# Variants of a minibinder against a DNA alkylation repair protein

The starting design was a 75-residue minibinder that lay with its fourth helix against a DNA alkylation repair protein from Gammaproteobacteria. Structures and binding outcomes alike were computer predictions rather than measurements.

Target sequence: MASLLKEVFNKAFLQQLSALCQHHCPAFDTETFLQHTQGSDWDQLELKARVRCISQALHQSLHLDYADAIAILIPISSHFSGLQGFVFADYVEVYGLNAPATSFQALAHFTCFSTGEFAIRPFFLRYPELTLNQMKAWAGSDNLHLRRLASEGARPRLPWGMALKNFKKDPSPLVPILEQLKTDQQPYVQRSVANHLNDISKDNPELVLDLAQRWCGQHQITDWIIKHALRGLLKQGHPRALSLFGLQQLPLQLQLTLVNATVSAEQPLHFAIELTGPSPLDAKLRLEYKIGYRKKSGQLNYKVFQLSNKAWTGQTLRFERRHAFVDLTTRKHYPGQHHLQIMLNGHCHAESFFDLVVN

Starting design: MLLKIFEEVTKDFNFEFNEEELDSLKQQFDNASDEEKEEVLEAYKDEFGLKSIDDLEDFFEDTVEEAKDILNLYS

The two are predicted to dock like this:
């Protein structure tokens, strides 16, 4: 049975949190807090709803202005980590928008024990320049959690977070942050930078490719970040992305031979390819094939399959493959014309059609 | 079925899965047919700004990766 993450917000947690609140704020209304967090629907609340319920209960029970509440919550938050720490960043998200200086100070503390990546996003919408300047400052911190927040919190397409539409359209203000972090030694930061660049590549591929071209070959960490960031463009066969990794169009001849042009559940597609060309080339081969599956509508839907990743040595290469067309619970096959394409380093070098017949 | 897998991983911090289960769900998602993935894409492309099956697959992988990072905050 999977462990339910929402269950980290249990009675023991609520009792510990309320006791700490009462210690730091003797006027804290423990009865109101426990009443709000233990209503009849508590067991049905999912993780995010529990977090919001607790942050709202804190607000109603502290009876303090925002700055004074934050002064209480900062020392308390150090007793919690991970998912339990989400409540403190959520308090900033709900109640702190009108006090950015206090809120940034709070998030800088809270993100060391949890994450502030969701709570910072409304501040980008209300105070875009102020928030960006804060992220730039955090990107220079000795603290890896602040550096990670500087990247992750500004991602244009953050999972579970609101989209930052201005950065989707124009990510250029984020580049200084990514430049500063491109050699970061912490995997937690490295993954965030790579995913941030991947977000950018979906709406602004030229900007990411320009950065990657300038960065490539200078540092092992940066090279990993670039490769991970460009994973979508590489899968799509983007010429500039392929060129950066030596997967350029090669002056090779590819001969495709279909053993059979009629395919069924009992007789798979059987084909052979032969690759010839000049010798030697210092080049990598990424050899793939695409099947254009016939949809119910009669249109073709393409899926890519791997054939080989080899270095070209100048010697003729031969491959033979059989591709089954047996109905699966997740894929049905429709009779009629299908398409085979042979892809070399993202470029189609040969193609043929075949007919699927069904009983 | 694929729609349910997508929704359970991508919505509302509902991390009912450990890393091993997340890896299994990722594998099931990757191995699904393009027809099933197109249904998920049509249902959620506007919500998540997805343009293709390749974008959908990348978004799901990114979400799984983020979930694993969050789980590591408890170790």

Acidic residues along that helix formed salt bridges with target R148, R155, R191, K202, R231 and K235, while binder F13, F15, T63, A67 and I70 gathered around target W160. Each candidate carried mutations in the binder and was compared with its parent, the best design up to that point.

1. D34Q/G49E altered D34, which rested against target N301, and loop residue G49, whose backbone hydrogen-bonded to target R157. The predicted grip on the target loosened. No reliable binding geometry emerged, so the contacts offered no explanation.

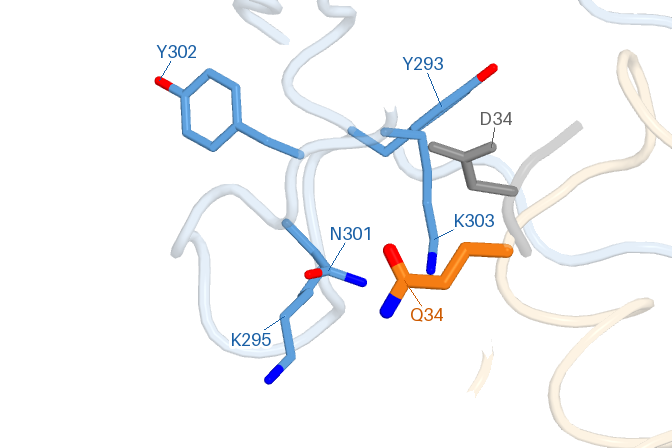
D34Q near target K295, N301 and K303, with the old side chain gray, the new one orange and target residues blue. The close-ups each come from a single predicted structure, whose polar contacts are dashed; only those that persist from model to model count as bonds in the text.

2. A32L/E36L placed leucines at two positions that grazed target T330. This candidate was expected to bind less tightly than the parent. Its placement was uncertain, but this polar edge may have offered leucine little to bury against.

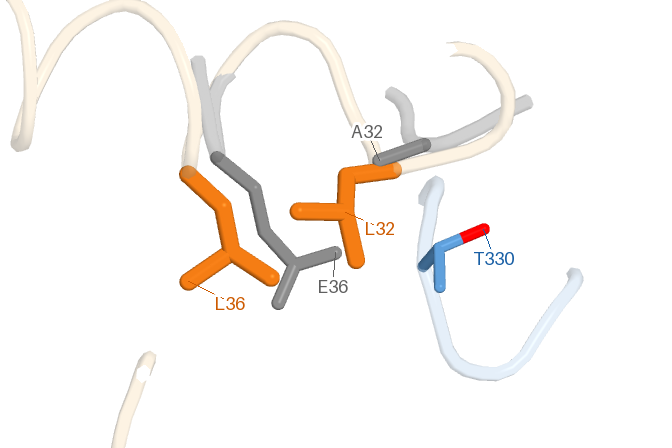
A32L/E36L laid onto the parent's pose, beside target T330.

3. N14G/A32E/A67S changed N14 and A32, which skimmed target E46 and T330 respectively, and A67, which lay on target W160. Computed affinity decreased relative to the parent. The complex was poorly defined, though serine may have been too polar for a place against tryptophan.

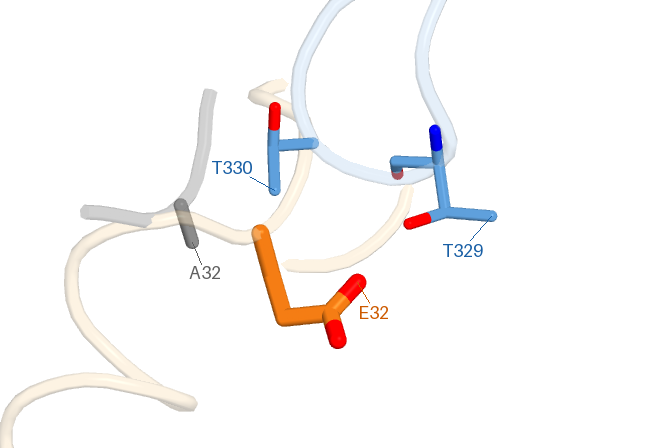
A32E beside target T329 and T330.

4. E57W/E66G removed two fourth-helix glutamates, paired respectively with target K235 and R148. The prediction was a worse binder. No dependable pose resulted; lost charge pairs and glycine's tendency to destabilize helices were both plausible causes.

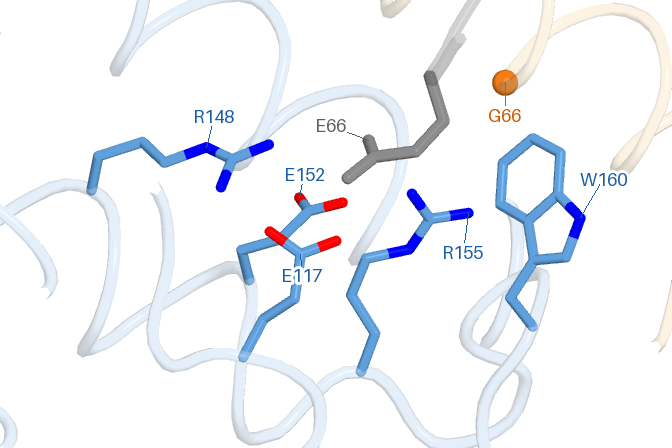
E66G among target E117, R148, E152, R155 and W160.

5. D62N/L73I neutralized D62, which bridged to target R155 near D199, and reshaped L73, in light contact with target Y188. The modelled grip weakened. The binder could not be placed with confidence, perhaps because asparagine cannot form that salt bridge.

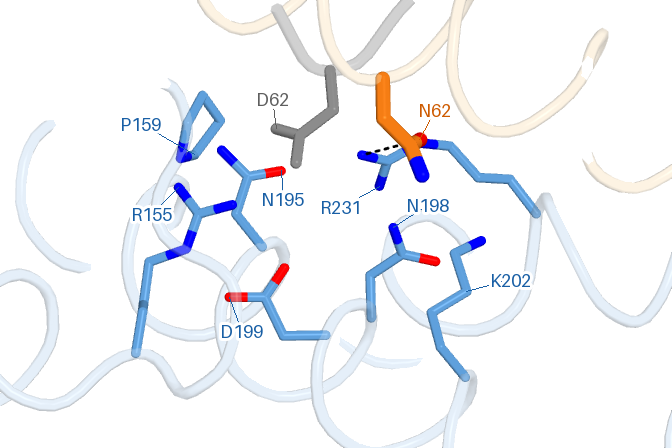
D62N near target R155, N198, D199 and R231.

6. F15T/E21M/E57G replaced a loop aromatic on target W160, a second-helix glutamate brushing target A2, and a partner of target K235. Binding was predicted to be less tight than the parent's. The new contacts were unresolved, although losing either the ring or the charge pair could have contributed.

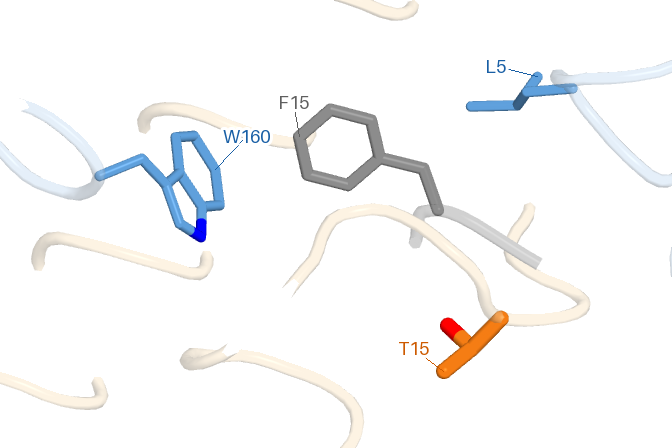
F15T laid onto the parent's pose, with target L5 and W160.

7. A32H/E36S/D62W changed the two residues bordering target T330 and put tryptophan in place of the aspartate paired with target R155. Predicted affinity fell sharply. No trustworthy pose remained; a bulky, uncharged ring probably suited the charged surroundings of position 62 poorly.

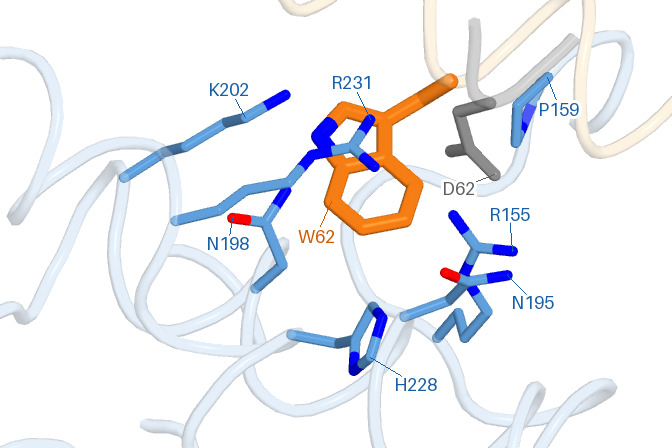
D62W among target R155, N198, K202 and R231.

8. S33Y/D55T enlarged a loop serine lying against target R331 and replaced a fourth-helix aspartate at the fringe of target K202 and Q236. The result was a much worse predicted binder. Without a settled pose, the cause remained unclear.

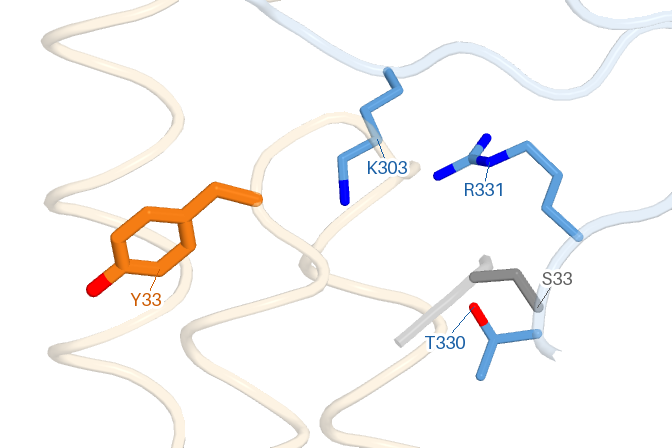
S33Y laid onto the parent's pose, near target K303, T330 and R331.

9. N31H/G49W altered second-helix N31, which just reached target T330, and G49, which met target R157 through its backbone. The predicted grip tightened greatly, and this candidate became the parent. W49 kept the hydrogen bond and nestled against target P156, R157, A163, K165 and K168, while H31 contacted target L328 and bonded through its backbone to T330. Binder D55 also gained a salt bridge to target K202. The indole probably filled space lined by proline, alanine and the aliphatic stems of basic side chains, although neither mutation was tested alone.

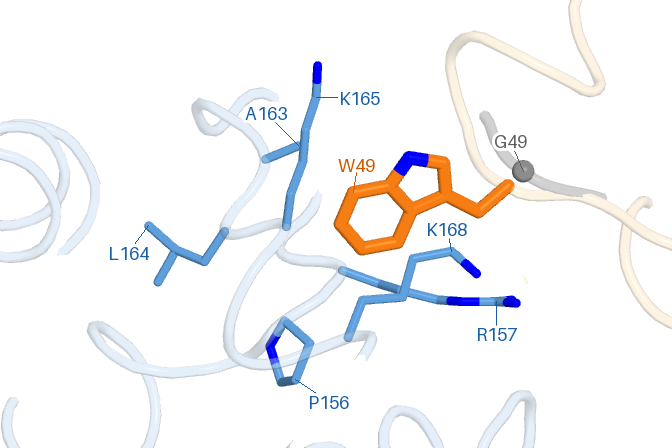
G49W with target P156, R157, A163, K165 and K168.

10. D55A/E57M/F59Q removed the fourth-helix acids paired with target K202, K235 and K303, along with a phenylalanine grazing target R157. This candidate was expected to bind far less tightly than its parent. Its position was uncertain, but the loss of charges facing those lysines was a likely contributor.

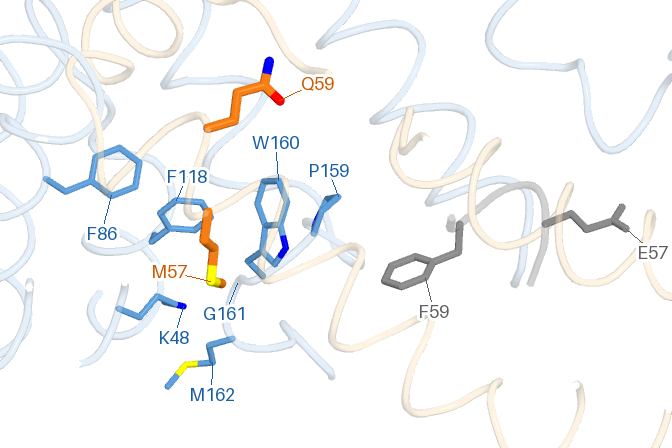
E57M and F59Q laid onto the parent's pose, with target residues including F86, P159 and W160.

11. E36Q/E57D neutralized third-helix E36, marginally touching target T329 and T330, and shortened E57, which bridged to target K235 and K303. Computed affinity dropped steeply. Neither new residue held a stable contact, and the binder shifted: its D62 gained a salt bridge to target R231, but its E38 and D54 lost theirs to target K295 and K235. Aspartate may have had the charge for position 57 without the reach.

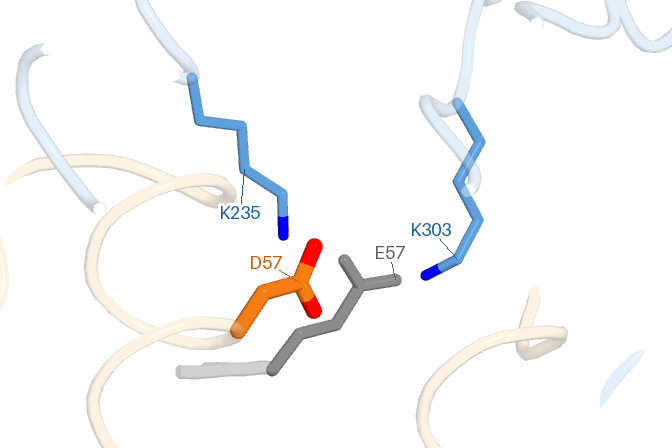
E57D beside target K235 and K303.

12. F15H/F59R/D69K replaced F15, on target L5 and W160, and F59, near target R157, and reversed the charge paired with target R191. A far worse binder was predicted. It adopted a different pose, in which none of the new residues engaged the target consistently. Placing positive charges opposite arginines probably compounded the loss of hydrophobic packing.

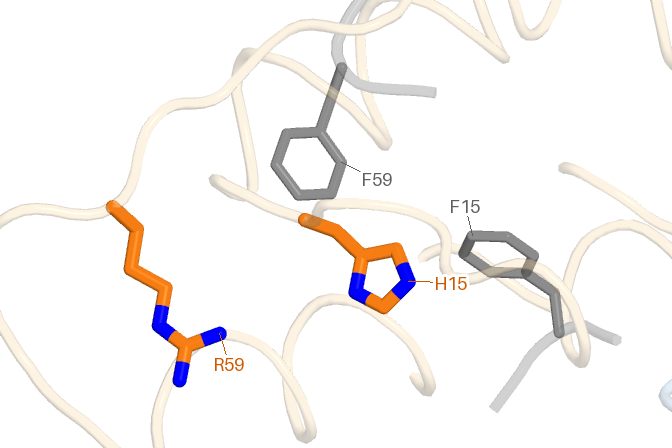
F15H and F59R, with the parent laid onto the new pose and no target residue close enough to draw.

13. H31N/F59Y/E66K reverted the histidine on target L328, added a hydroxyl to the ring near target R157, and reversed the charge of E66, which paired with target R148 but lay close to target E117 and E152. The modelled grip strengthened markedly, and all three mutations were carried forward. K66 formed salt bridges with both glutamates and retained the packing on target P159 and W160, although target R148 and R155 were nearby. Y59 settled against target R157 and P159, whereas N31 made no lasting contact. Better charge matching and added ring packing probably outweighed the polar contacts lost by binder D34, E38 and E57, but their shares could not be separated.

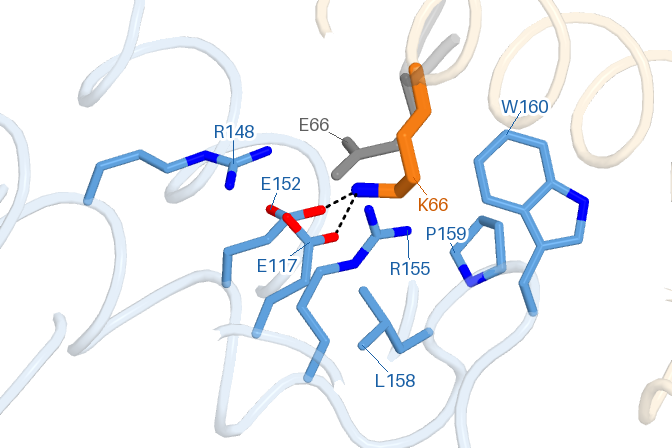
E66K among target E117, R148, E152, R155 and W160.

14. N14P/W49G replaced N14, now hydrogen-bonded to the backbone of target L47 and K48, and removed the indole from the target patch around P156 and A163. This candidate was expected to bind less tightly than the new parent. In a shifted pose, P14 met target W160, G49 only brushed target R157 and K202, and binder D12 lost its salt bridge to target K48. Either the missing hydrogen bonds or the vacated patch could have been responsible.

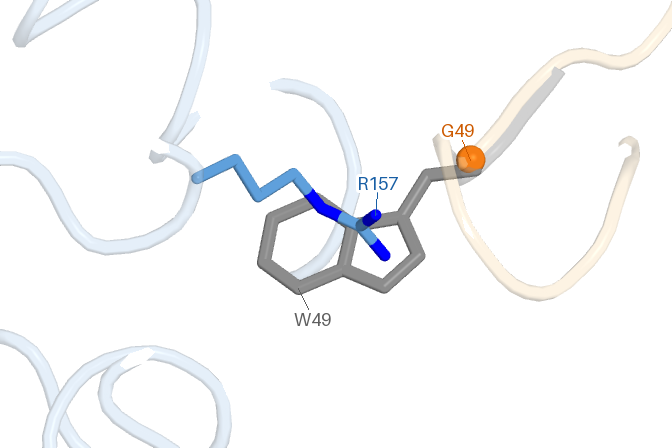
W49G near target R157, with the parent laid onto the new pose.

15. F13V/D55N shrank a loop residue seated among target L47, L83, F86 and W160, and neutralized the partner of target K202. Predicted affinity decreased greatly. The binder moved, V13 retained only target L47 and W160, and N55 found no regular partner. Valine was probably too small for this hydrophobic site, though the lost salt bridge may also have mattered.

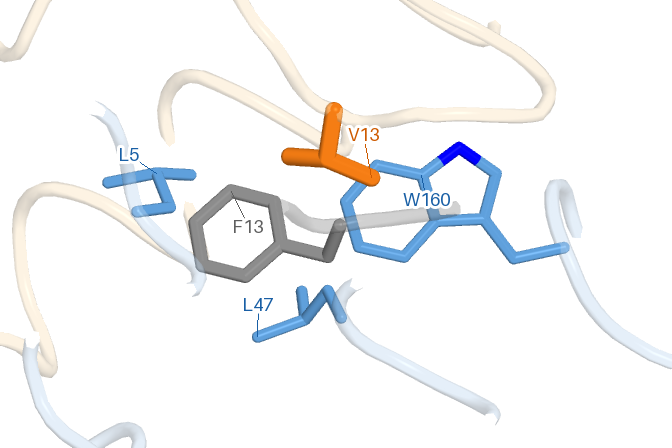
F13V near target L5, L47 and W160, with the parent laid onto the new pose.

16. F15Y/D54E/Y59F made conservative changes to F15 on target W160, D54 paired with target K235, and Y59 on target R157 and P159. The prediction was a much poorer binder. Y15 and F59 made only glancing contacts, E54 had no stable partner, and binder D12 and N14 lost their bonds to target K48. The fit seemed sensitive even to hydroxyl groups or side-chain length, though no single mutation could be blamed.

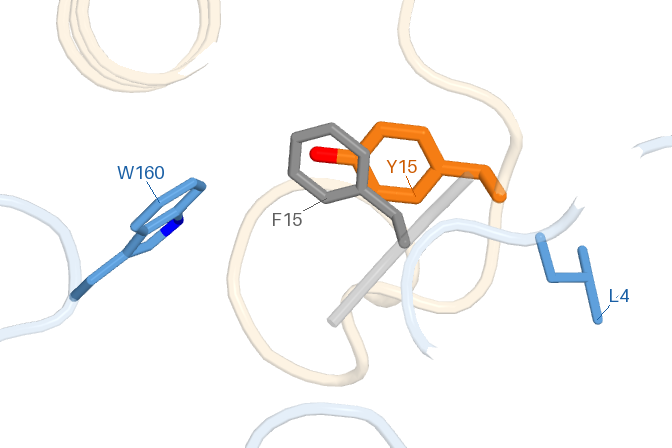
F15Y near target L4 and W160, with the parent laid onto the new pose.

17. F13V/F48P/A67T changed two residues on target W160 and put proline into the third helix at F48, which skirted target R157. The predicted grip loosened substantially. V13 merely grazed target E46 and K48, T67 scarcely reached target W160, and P48 held no persistent contact. Poorer packing around the tryptophan and a disturbed helix were both plausible causes.

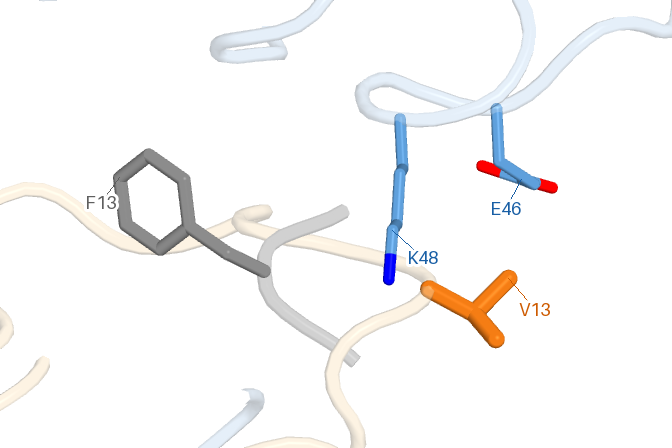
F13V beside target E46 and K48.

The best design overall was candidate 13, which differed from the start by G49W/F59Y/E66K and was predicted to bind far more tightly, with a confidently modelled interface.

Final design: MLLKIFEEVTKDFNFEFNEEELDSLKQQFDNASDEEKEEVLEAYKDEFWLKSIDDLEDYFEDTVEKAKDILNLYS

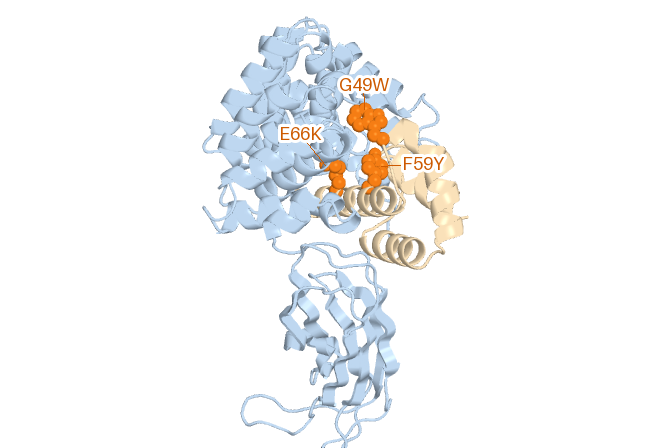
The final complex, with the target pale blue, the binder pale orange and the side chains that differ from the start as orange spheres.

Taken together, the predictions favored a binder that surrounded target W160 and neighboring L83 and F86 with hydrophobic groups: phenylalanines at 13 and 15, a small alanine at 67 and isoleucine at 70. They also favored tryptophan at 49 and tyrosine at 59 against the target loop bearing R157. Binder D12 and N14 secured the region of target K48, while binder Y74 lay against target G82 and F113 and hydrogen-bonded to Y188.

The preferred charge depended on local surroundings. Acids at binder 54, 55, 57, 58, 62 and 69 met the target's lysines and arginines, whereas lysine at 66 suited target E117 and E152. The predictions disfavored candidates that shrank the interface aromatics, neutralized, reversed or resized those acids, or put glycine or proline into helices, and no candidate altered at peripheral positions 32 to 36 improved on its parent. Because mutations always came in combination, each of these preferences remained an inference.